# Engineering a nanobody against an alpha/beta hydrolase

The target is an alpha/beta hydrolase family protein with this sequence: MVIHDINQNKREVILLIHPMNFSGKMMMDSMAKELGCEYLYIVPDLSGHGEAKDDPYVSTAEEAATLAHYLKEHDLCTIKLAFGASLGGGVLFELLQDQSLHFQKLFFEGTSFCEQAGLLSKMLEHVFLSKQKKARQDPKPLIDKVAKRYGIYANMLFDTLVTMDKQSIKNIVYDCGHIRLPHLSEDTKQDTIFSYGDKNLNVGHARRSIKKHYPRKN

The starting nanobody, numbered sequentially along its chain, is: QVQLQESGGGLVQPGGSLRLSCAASGFTDRPEGESWVRQAPGEGREWVSYISWDSDFIYYADSVKGRFTIARDNVKNTLYLLMDSLKSDDTAVYYCARVIVVEIFGGLGARVDVWGQGTQVTVSS

The predicted pose of the binder on its target:
Amino acid sequence: MVIHDINQNKREVILLIHPMNFSGKMMMDSMAKELGCEYLYIVPDLSGHGEAKDDPYVSTAEEAATLAHYLKEHDLCTIKLAFGASLGGGVLFELLQDQSLHFQKLFFEGTSFCEQAGLLSKMLEHVFLSKQKKARQDPKPLIDKVAKRYGIYANMLFDTLVTMDKQSIKNIVYDCGHIRLPHLSEDTKQDTIFSYGDKNLNVGHARRSIKKHYPRKN
Amino acid sequence: QVQLQESGGGLVQPGGSLRLSCAASGFTDRPEGESWVRQAPGEGREWVSYISWDSDFIYYADSVKGRFTIARDNVKNTLYLLMDSLKSDDTAVYYCARVIVVEIFGGLGARVDVWGQGTQVTVSS
């Protein structure tokens, strides 16, 4: 994991945790611009991603432990807003287990809460390993396809796909399908937002899991 | 337009065999894979088996491993499920499903693009 901090002279902390195959730079470029310049941004590259591309990914728990250690070492234990997208949401859930960290608002985008999505994660593992094999053998068709959607980030996304070791891919996909929901206080539940795109297959299951584990009081 | 049609269901004694077929028509693009999913009365859906389009990946639920075989004929555009050593617990409506991946880089998702109508399998003495 490589952790980037931006606006070190600011005191209010925003934590941005990227999805699989993204990077901290992509999170900064998409999120910090909209949120403004008054915040200290803490933006990790998760293991296997961005500047941490040579770091093996083991688990969301290990990513969260590394991130929690960094936050405590720098006296950044009060976080105004934490944002986690997909895999990054899984890391954020693990981070919430650290009672010395205080989160004022939580935002989860497209994060799976499927406690038993074993088949889905096996299918997606195959998809990623197949795409990686093709990209290593014949890179141009994939680079061109990625550039149409992600523009200037195409080379970074491609490099992430072709350089990540197979075990890290397997571990990431497994964790995305097996996210454990933490206990949240009533105040934390009220300050938590879950957002999903219209075509996210997990939205129905995620809504049921959220309702089951985080019932709201009157 | 895009259709999946199951056939080959029926009544069979325990220990018997059936072959389910799923004919696909109206597709203009390839799926990532295809699956058999079953639903017993009063129960949720159970993913029985999956095969990727290139047949490099095949999955079976633990409840059917060693008894069921999934296969695909790309020339006939037909998915098969060979069911051997059938048990009463295999009684269900069996659906075929076309599976696509909708996002790889911004969050992983797979979805069923099209469901078949279902075919009833009943295992009873």

All structures and binding outcomes here are computed predictions, and none is a measurement.

## Step 1: Glu103Tyr

Were the binder to take on Glu103Tyr, the predicted result would be weaker binding. In the starting design, our first baseline, Glu103 of CDR3 forms a salt bridge with target Arg149 and a hydrogen bond to target Tyr150. The tyrosine variant cannot be placed confidently on the target, plausibly because its neutral ring cannot replace the charge pairing.

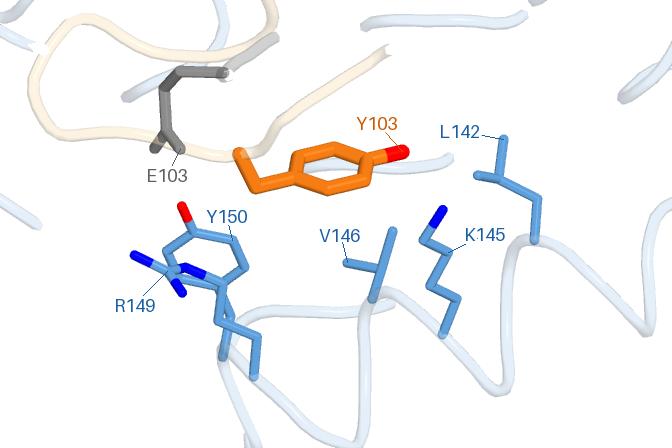
Glu103Tyr, with the old side chain in gray, the new one in orange, and target residues including Arg149 and Tyr150 in blue. Only one of the repeated predictions is pictured each time, with dashes for its possible hydrogen bonds; the text follows the consensus of the predictions, so the two can differ.

## Step 2: Arg111Val

Arg111Val probably impairs binding, according to the model. Arg111, in CDR3, only grazes target Leu201, yet with valine there is no reliable bound structure. So faint a contact does not explain the loss. Arginine stays.

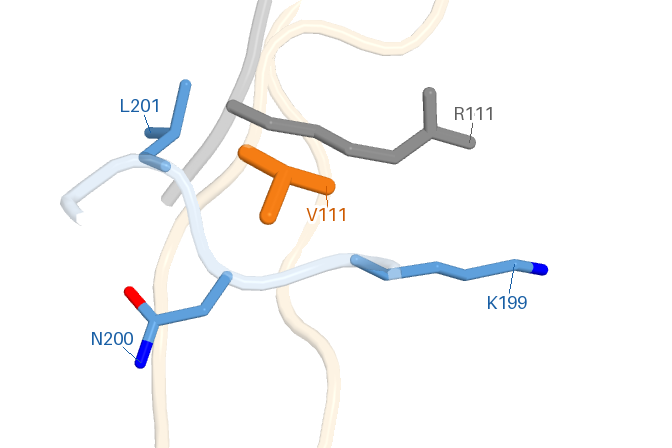
Arg111Val beside target Lys199, Asn200 and Leu201.

## Step 3: Ala110Leu

Note on Ala110Leu: predicted binding goes up. The small CDR3 alanine scarcely reaches target Leu120, Met123, Leu124 and Leu201. Leucine packs against Met123, Leu124 and Leu201, and its backbone hydrogen-bonds to that of Leu201. The longer nonpolar side chain appears to fill a hydrophobic space that alanine leaves open.

Elsewhere, binder Glu32 gains packing against target Val127, and binder Gly106 gains a backbone hydrogen bond with target Met20. This design becomes the baseline.

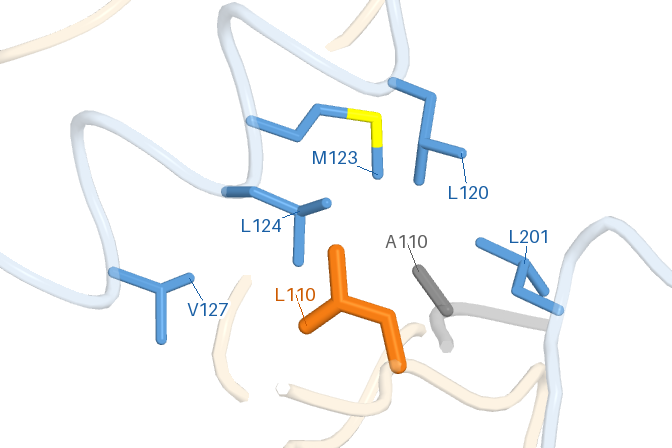
Ala110Leu among target Leu120, Met123, Leu124, Val127 and Leu201.

## Step 4: Gly106Phe

Were the binder to adopt Gly106Phe, modelled binding would be about the same. Gly106, in CDR3, hydrogen-bonds to the backbone of target Met20, whereas phenylalanine rests against target Phe22. Binder Leu108 also loses its packing with target Leu124. The aromatic contact may simply offset these losses, and the baseline keeps glycine.

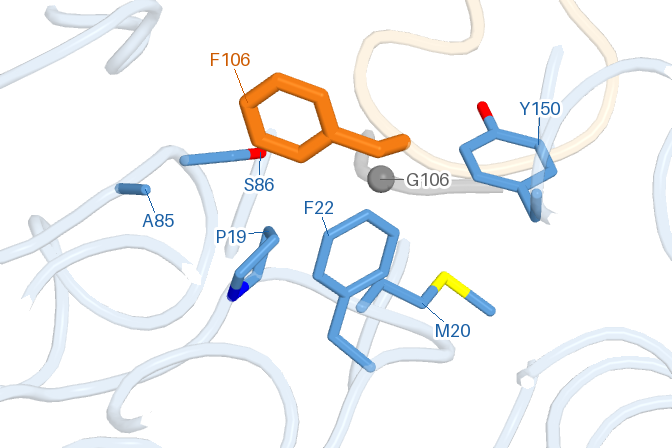
Gly106Phe with target residues including Pro19, Met20 and Phe22.

## Step 5: Glu32Met

Glu32Met is predicted to impair binding severely. Glu32, in CDR1, lies against target Val127 and forms a salt bridge with target Lys131. Methionine could offer similar packing but carries no charge, and the variant has no dependable placement. This suggests that the salt bridge matters, and glutamate is retained.

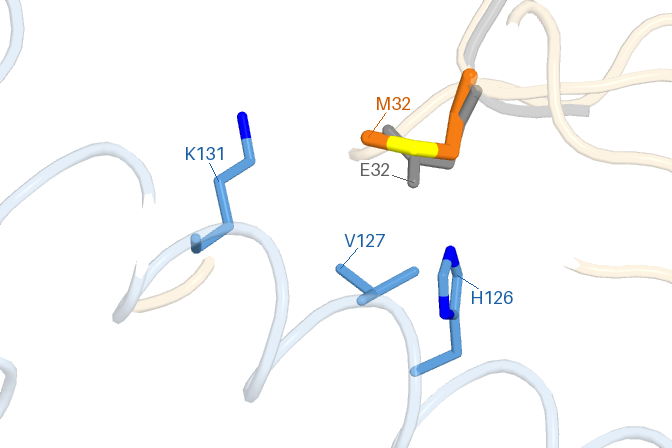
Glu32Met near target His126, Val127 and Lys131.

## Step 6: Leu110Pro

Note on Leu110Pro: computed binding goes down. Proline still packs against target Met123 and Leu201, but loses leucine's contact with target Leu124 and its backbone hydrogen bond with Leu201. The bond between binder Gly106 and target Met20 also disappears. Proline is shorter, lacks an amide hydrogen and restricts the backbone, any of which could spoil the fit of CDR3. Leucine stays.

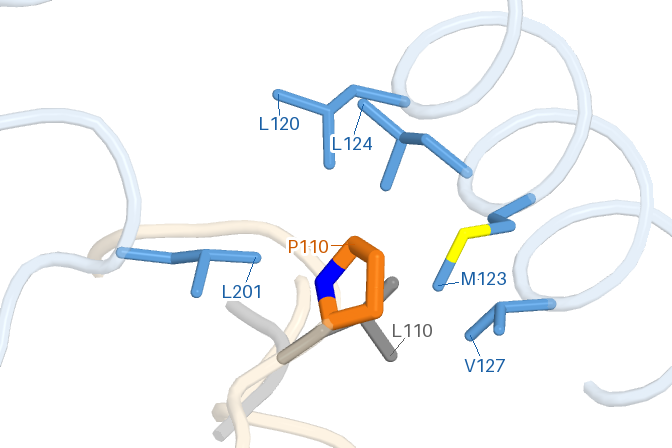
Leu110Pro with target residues including Met123, Leu124 and Leu201.

## Step 7: Arg111Tyr

Were the binder to carry Arg111Tyr, the expected result would be a large loss of binding. Arginine still only brushes target Leu201, and the tyrosine variant yields no trustworthy complex. Since both a small branched residue and a large aromatic one fare poorly, arginine's charge or flexibility may matter in a way the contacts do not reveal. The baseline stands.

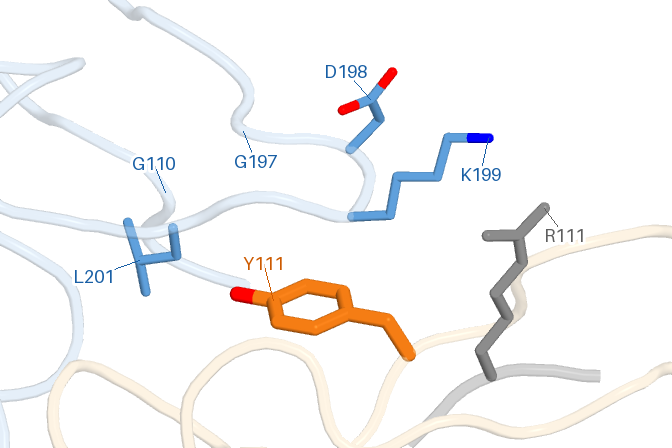
Arg111Tyr near target Asp198, Lys199 and Leu201.

## Step 8: Gly107Asn

Gly107Asn probably makes little difference to modelled binding. This CDR3 glycine lightly touches target Pro19, Met20 and Ser86, while asparagine finds no consistent partner. Apparently little is given up and nothing useful is added, so the substitution is not carried forward.

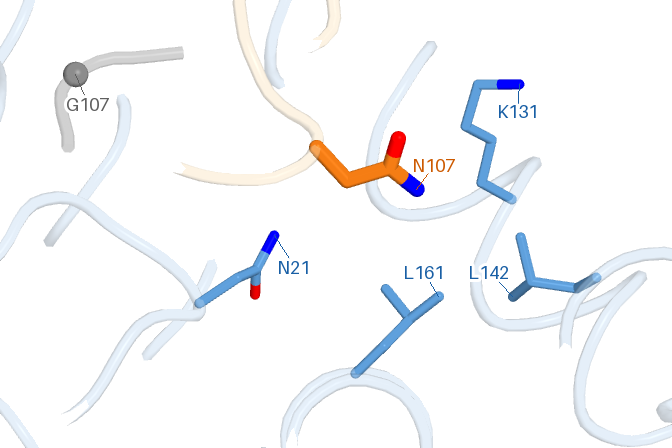
Gly107Asn, with the old binder overlaid on the new pose, and target Asn21, Lys131, Leu142 and Leu161.

## Step 9: Glu32Asp

Note on Glu32Asp: predicted binding falls. Aspartate preserves the salt bridge with target Lys131 but, being one methylene shorter, no longer packs against target Val127. Read alongside the larger loss with methionine, this suggests that the position needs both charge and reach. Glutamate supplies both and is kept.

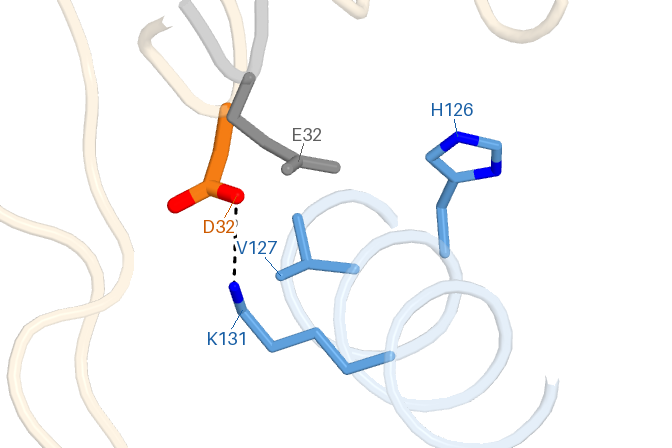
Glu32Asp beside target His126, Val127 and Lys131.

## Step 10: Glu103Leu

Were the binder to take on Glu103Leu, computed binding would weaken. Leucine can reproduce neither glutamate's salt bridge with target Arg149 nor its hydrogen bond to target Tyr150, and the variant's position on the target is uncertain. As with tyrosine, losing the carboxylate is the likely cause. Glu103 remains.

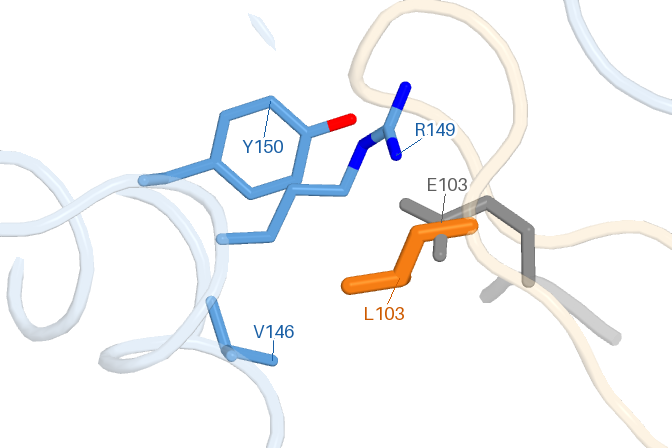
Glu103Leu with target Val146, Arg149 and Tyr150.

## Step 11: Leu108Val

Leu108Val is expected to make no real difference to binding. Leu108, in CDR3, packs against target Leu124 and Phe128. The shorter valine reaches only Phe128, and binder Gly106 loses its backbone bond with target Met20. Nonpolar contact with Phe128 may be enough to compensate. The baseline keeps leucine.

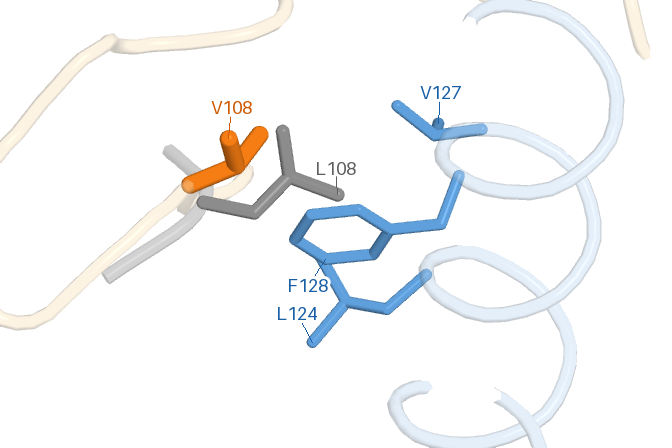
Leu108Val beside target Leu124, Val127 and Phe128.

## Step 12: Asp54Tyr

Note on Asp54Tyr: modelled binding goes down. Asp54, in CDR2, makes only glancing contact with target His126. The tyrosine variant gives no reliable bound arrangement, so the effects of added bulk and lost charge cannot be separated. Aspartate is retained.

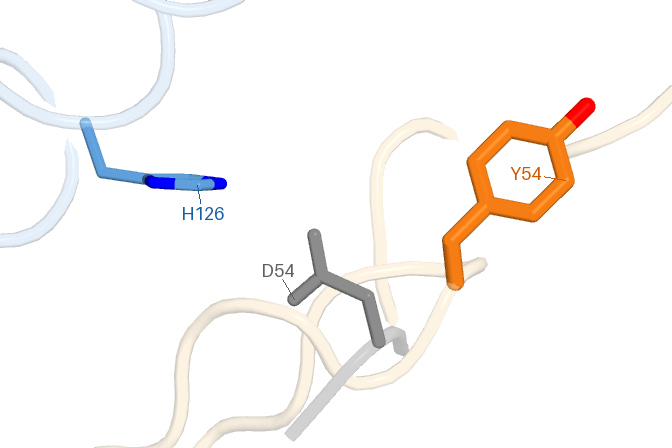
Asp54Tyr near target His126.

## Step 13: Asp54Ser

Were the binder to adopt Asp54Ser, the predicted result would be weaker binding. Serine gives up the faint contact with target His126 and makes no lasting replacement. Because serine is small, bulk alone cannot explain both losses at this position. The negative charge may help, although the contacts do not show how. Asp54 stays.

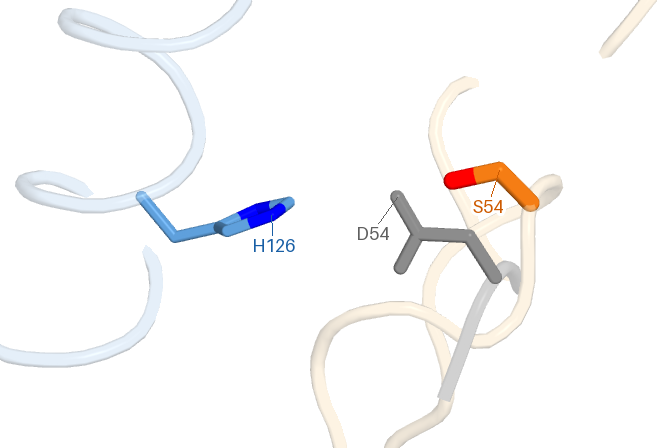
Asp54Ser near target His126.

## Step 14: Ile104Thr

Ile104Thr probably leaves computed binding about where it is. The backbone of Ile104, in CDR3, hydrogen-bonds to target Asn21, whereas threonine merely skims target Phe22 in a shifted pose. Binder Phe105 trades target Asn21, Val146 and Tyr150 for target Phe83 and Glu109, and binder Arg30 approaches the similarly charged target Lys134. These changes seem to balance out, and isoleucine is kept.

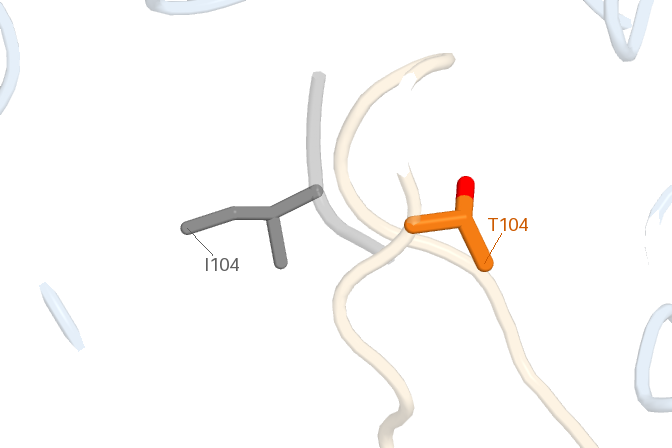
Ile104Thr, with the old binder overlaid on the new pose and no target residue near enough to draw.

## Step 15: Leu108Trp

Note on Leu108Trp: predicted binding rises. Where leucine contacts target Leu124 and Phe128, tryptophan spreads across target Val127, Phe128, Lys131 and Leu161. Its broad indole ring plausibly covers nonpolar surface beyond the reach of leucine or valine.

The binder also shifts. Its Glu103 gains a salt bridge with target Lys145, while its Phe105 leaves target Asn21, Val146 and Leu157, so the benefit may not be purely local. Trp108 joins Leu110 in the baseline.

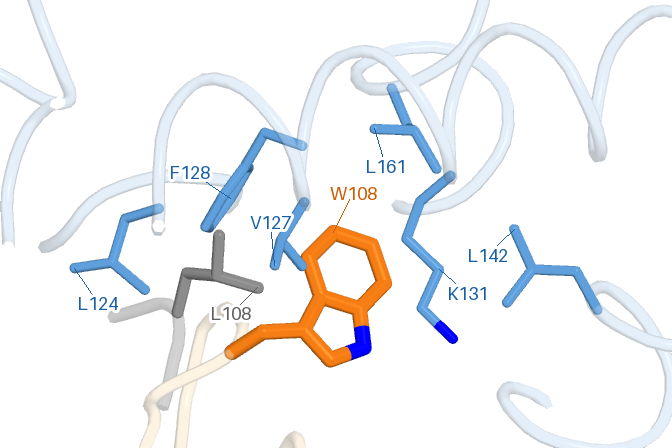
Leu108Trp among target residues including Val127, Phe128, Lys131 and Leu161.

## Step 16: Tyr59Glu

Tyr59Glu probably improves binding, as the model has it. Tyr59, in CDR2, packs against target Leu119. Glutamate keeps that contact and adds both packing and a salt bridge with target Lys122, a likely source of the gain.

The pose moves again. Binder Glu32 regains a salt bridge with target Lys131, framework Trp47 meets target Met123, and framework Lys65 comes near the like charge of target Lys122. The binder loses the contacts of Phe57 with target Met123 and Val101 with target Val127, along with the bridge from Glu103 to target Lys145. The substitution is carried forward.

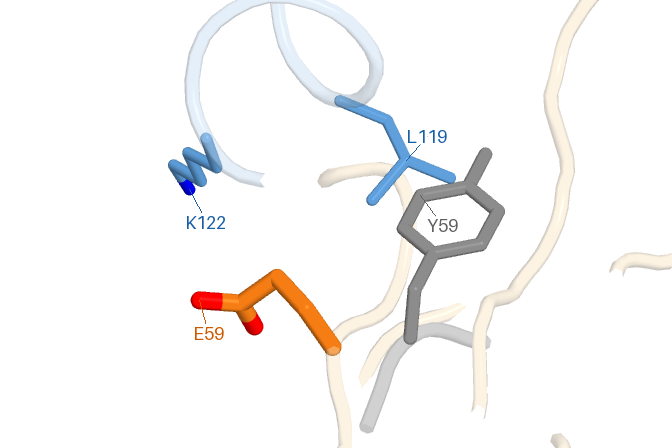
Tyr59Glu beside target Leu119 and Lys122.

## The resulting design

The best design combines Tyr59Glu, Leu108Trp and Ala110Leu. It is predicted to bind far better than the starting nanobody, with a confidently modelled interface.

Its sequence is: QVQLQESGGGLVQPGGSLRLSCAASGFTDRPEGESWVRQAPGEGREWVSYISWDSDFIEYADSVKGRFTIARDNVKNTLYLLMDSLKSDDTAVYYCARVIVVEIFGGWGLRVDVWGQGTQVTVSS

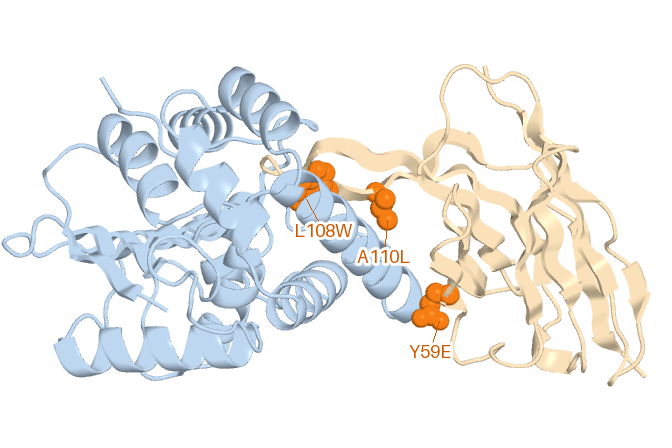
The whole final complex, with the target in pale blue, the binder in pale orange, and the side chains that differ from the start as orange spheres.

## What this target wants from a binder

The predictions favor substantial nonpolar side chains against the target's helical surface from Leu119 to Phe128. Leucine at binder position 110 covers target Met123, Leu124 and Val127, while tryptophan at 108 extends from target Phe128 to Leu142 and Leu161. Binder Trp47, Tyr50, Phe57 and Val99 add further packing along this surface. At the target's loops, binder Phe105 lies against Pro19, Phe22, Ser86 and Leu201.

Around this core, the predictions favor glutamates at binder positions 32, 59 and 103, paired respectively with target Lys131, Lys122 and Arg149. Each provides a negative charge on a side chain long enough to pack as well.

The modelled losses argue against removing the charge at binder position 32 or 103, shortening Glu32, or placing proline at 110. They also support keeping binder Asp54 and Arg111, despite their sparse contacts. The substitutions tried at 104, 106 and 107 are tolerated but bring no predicted gain.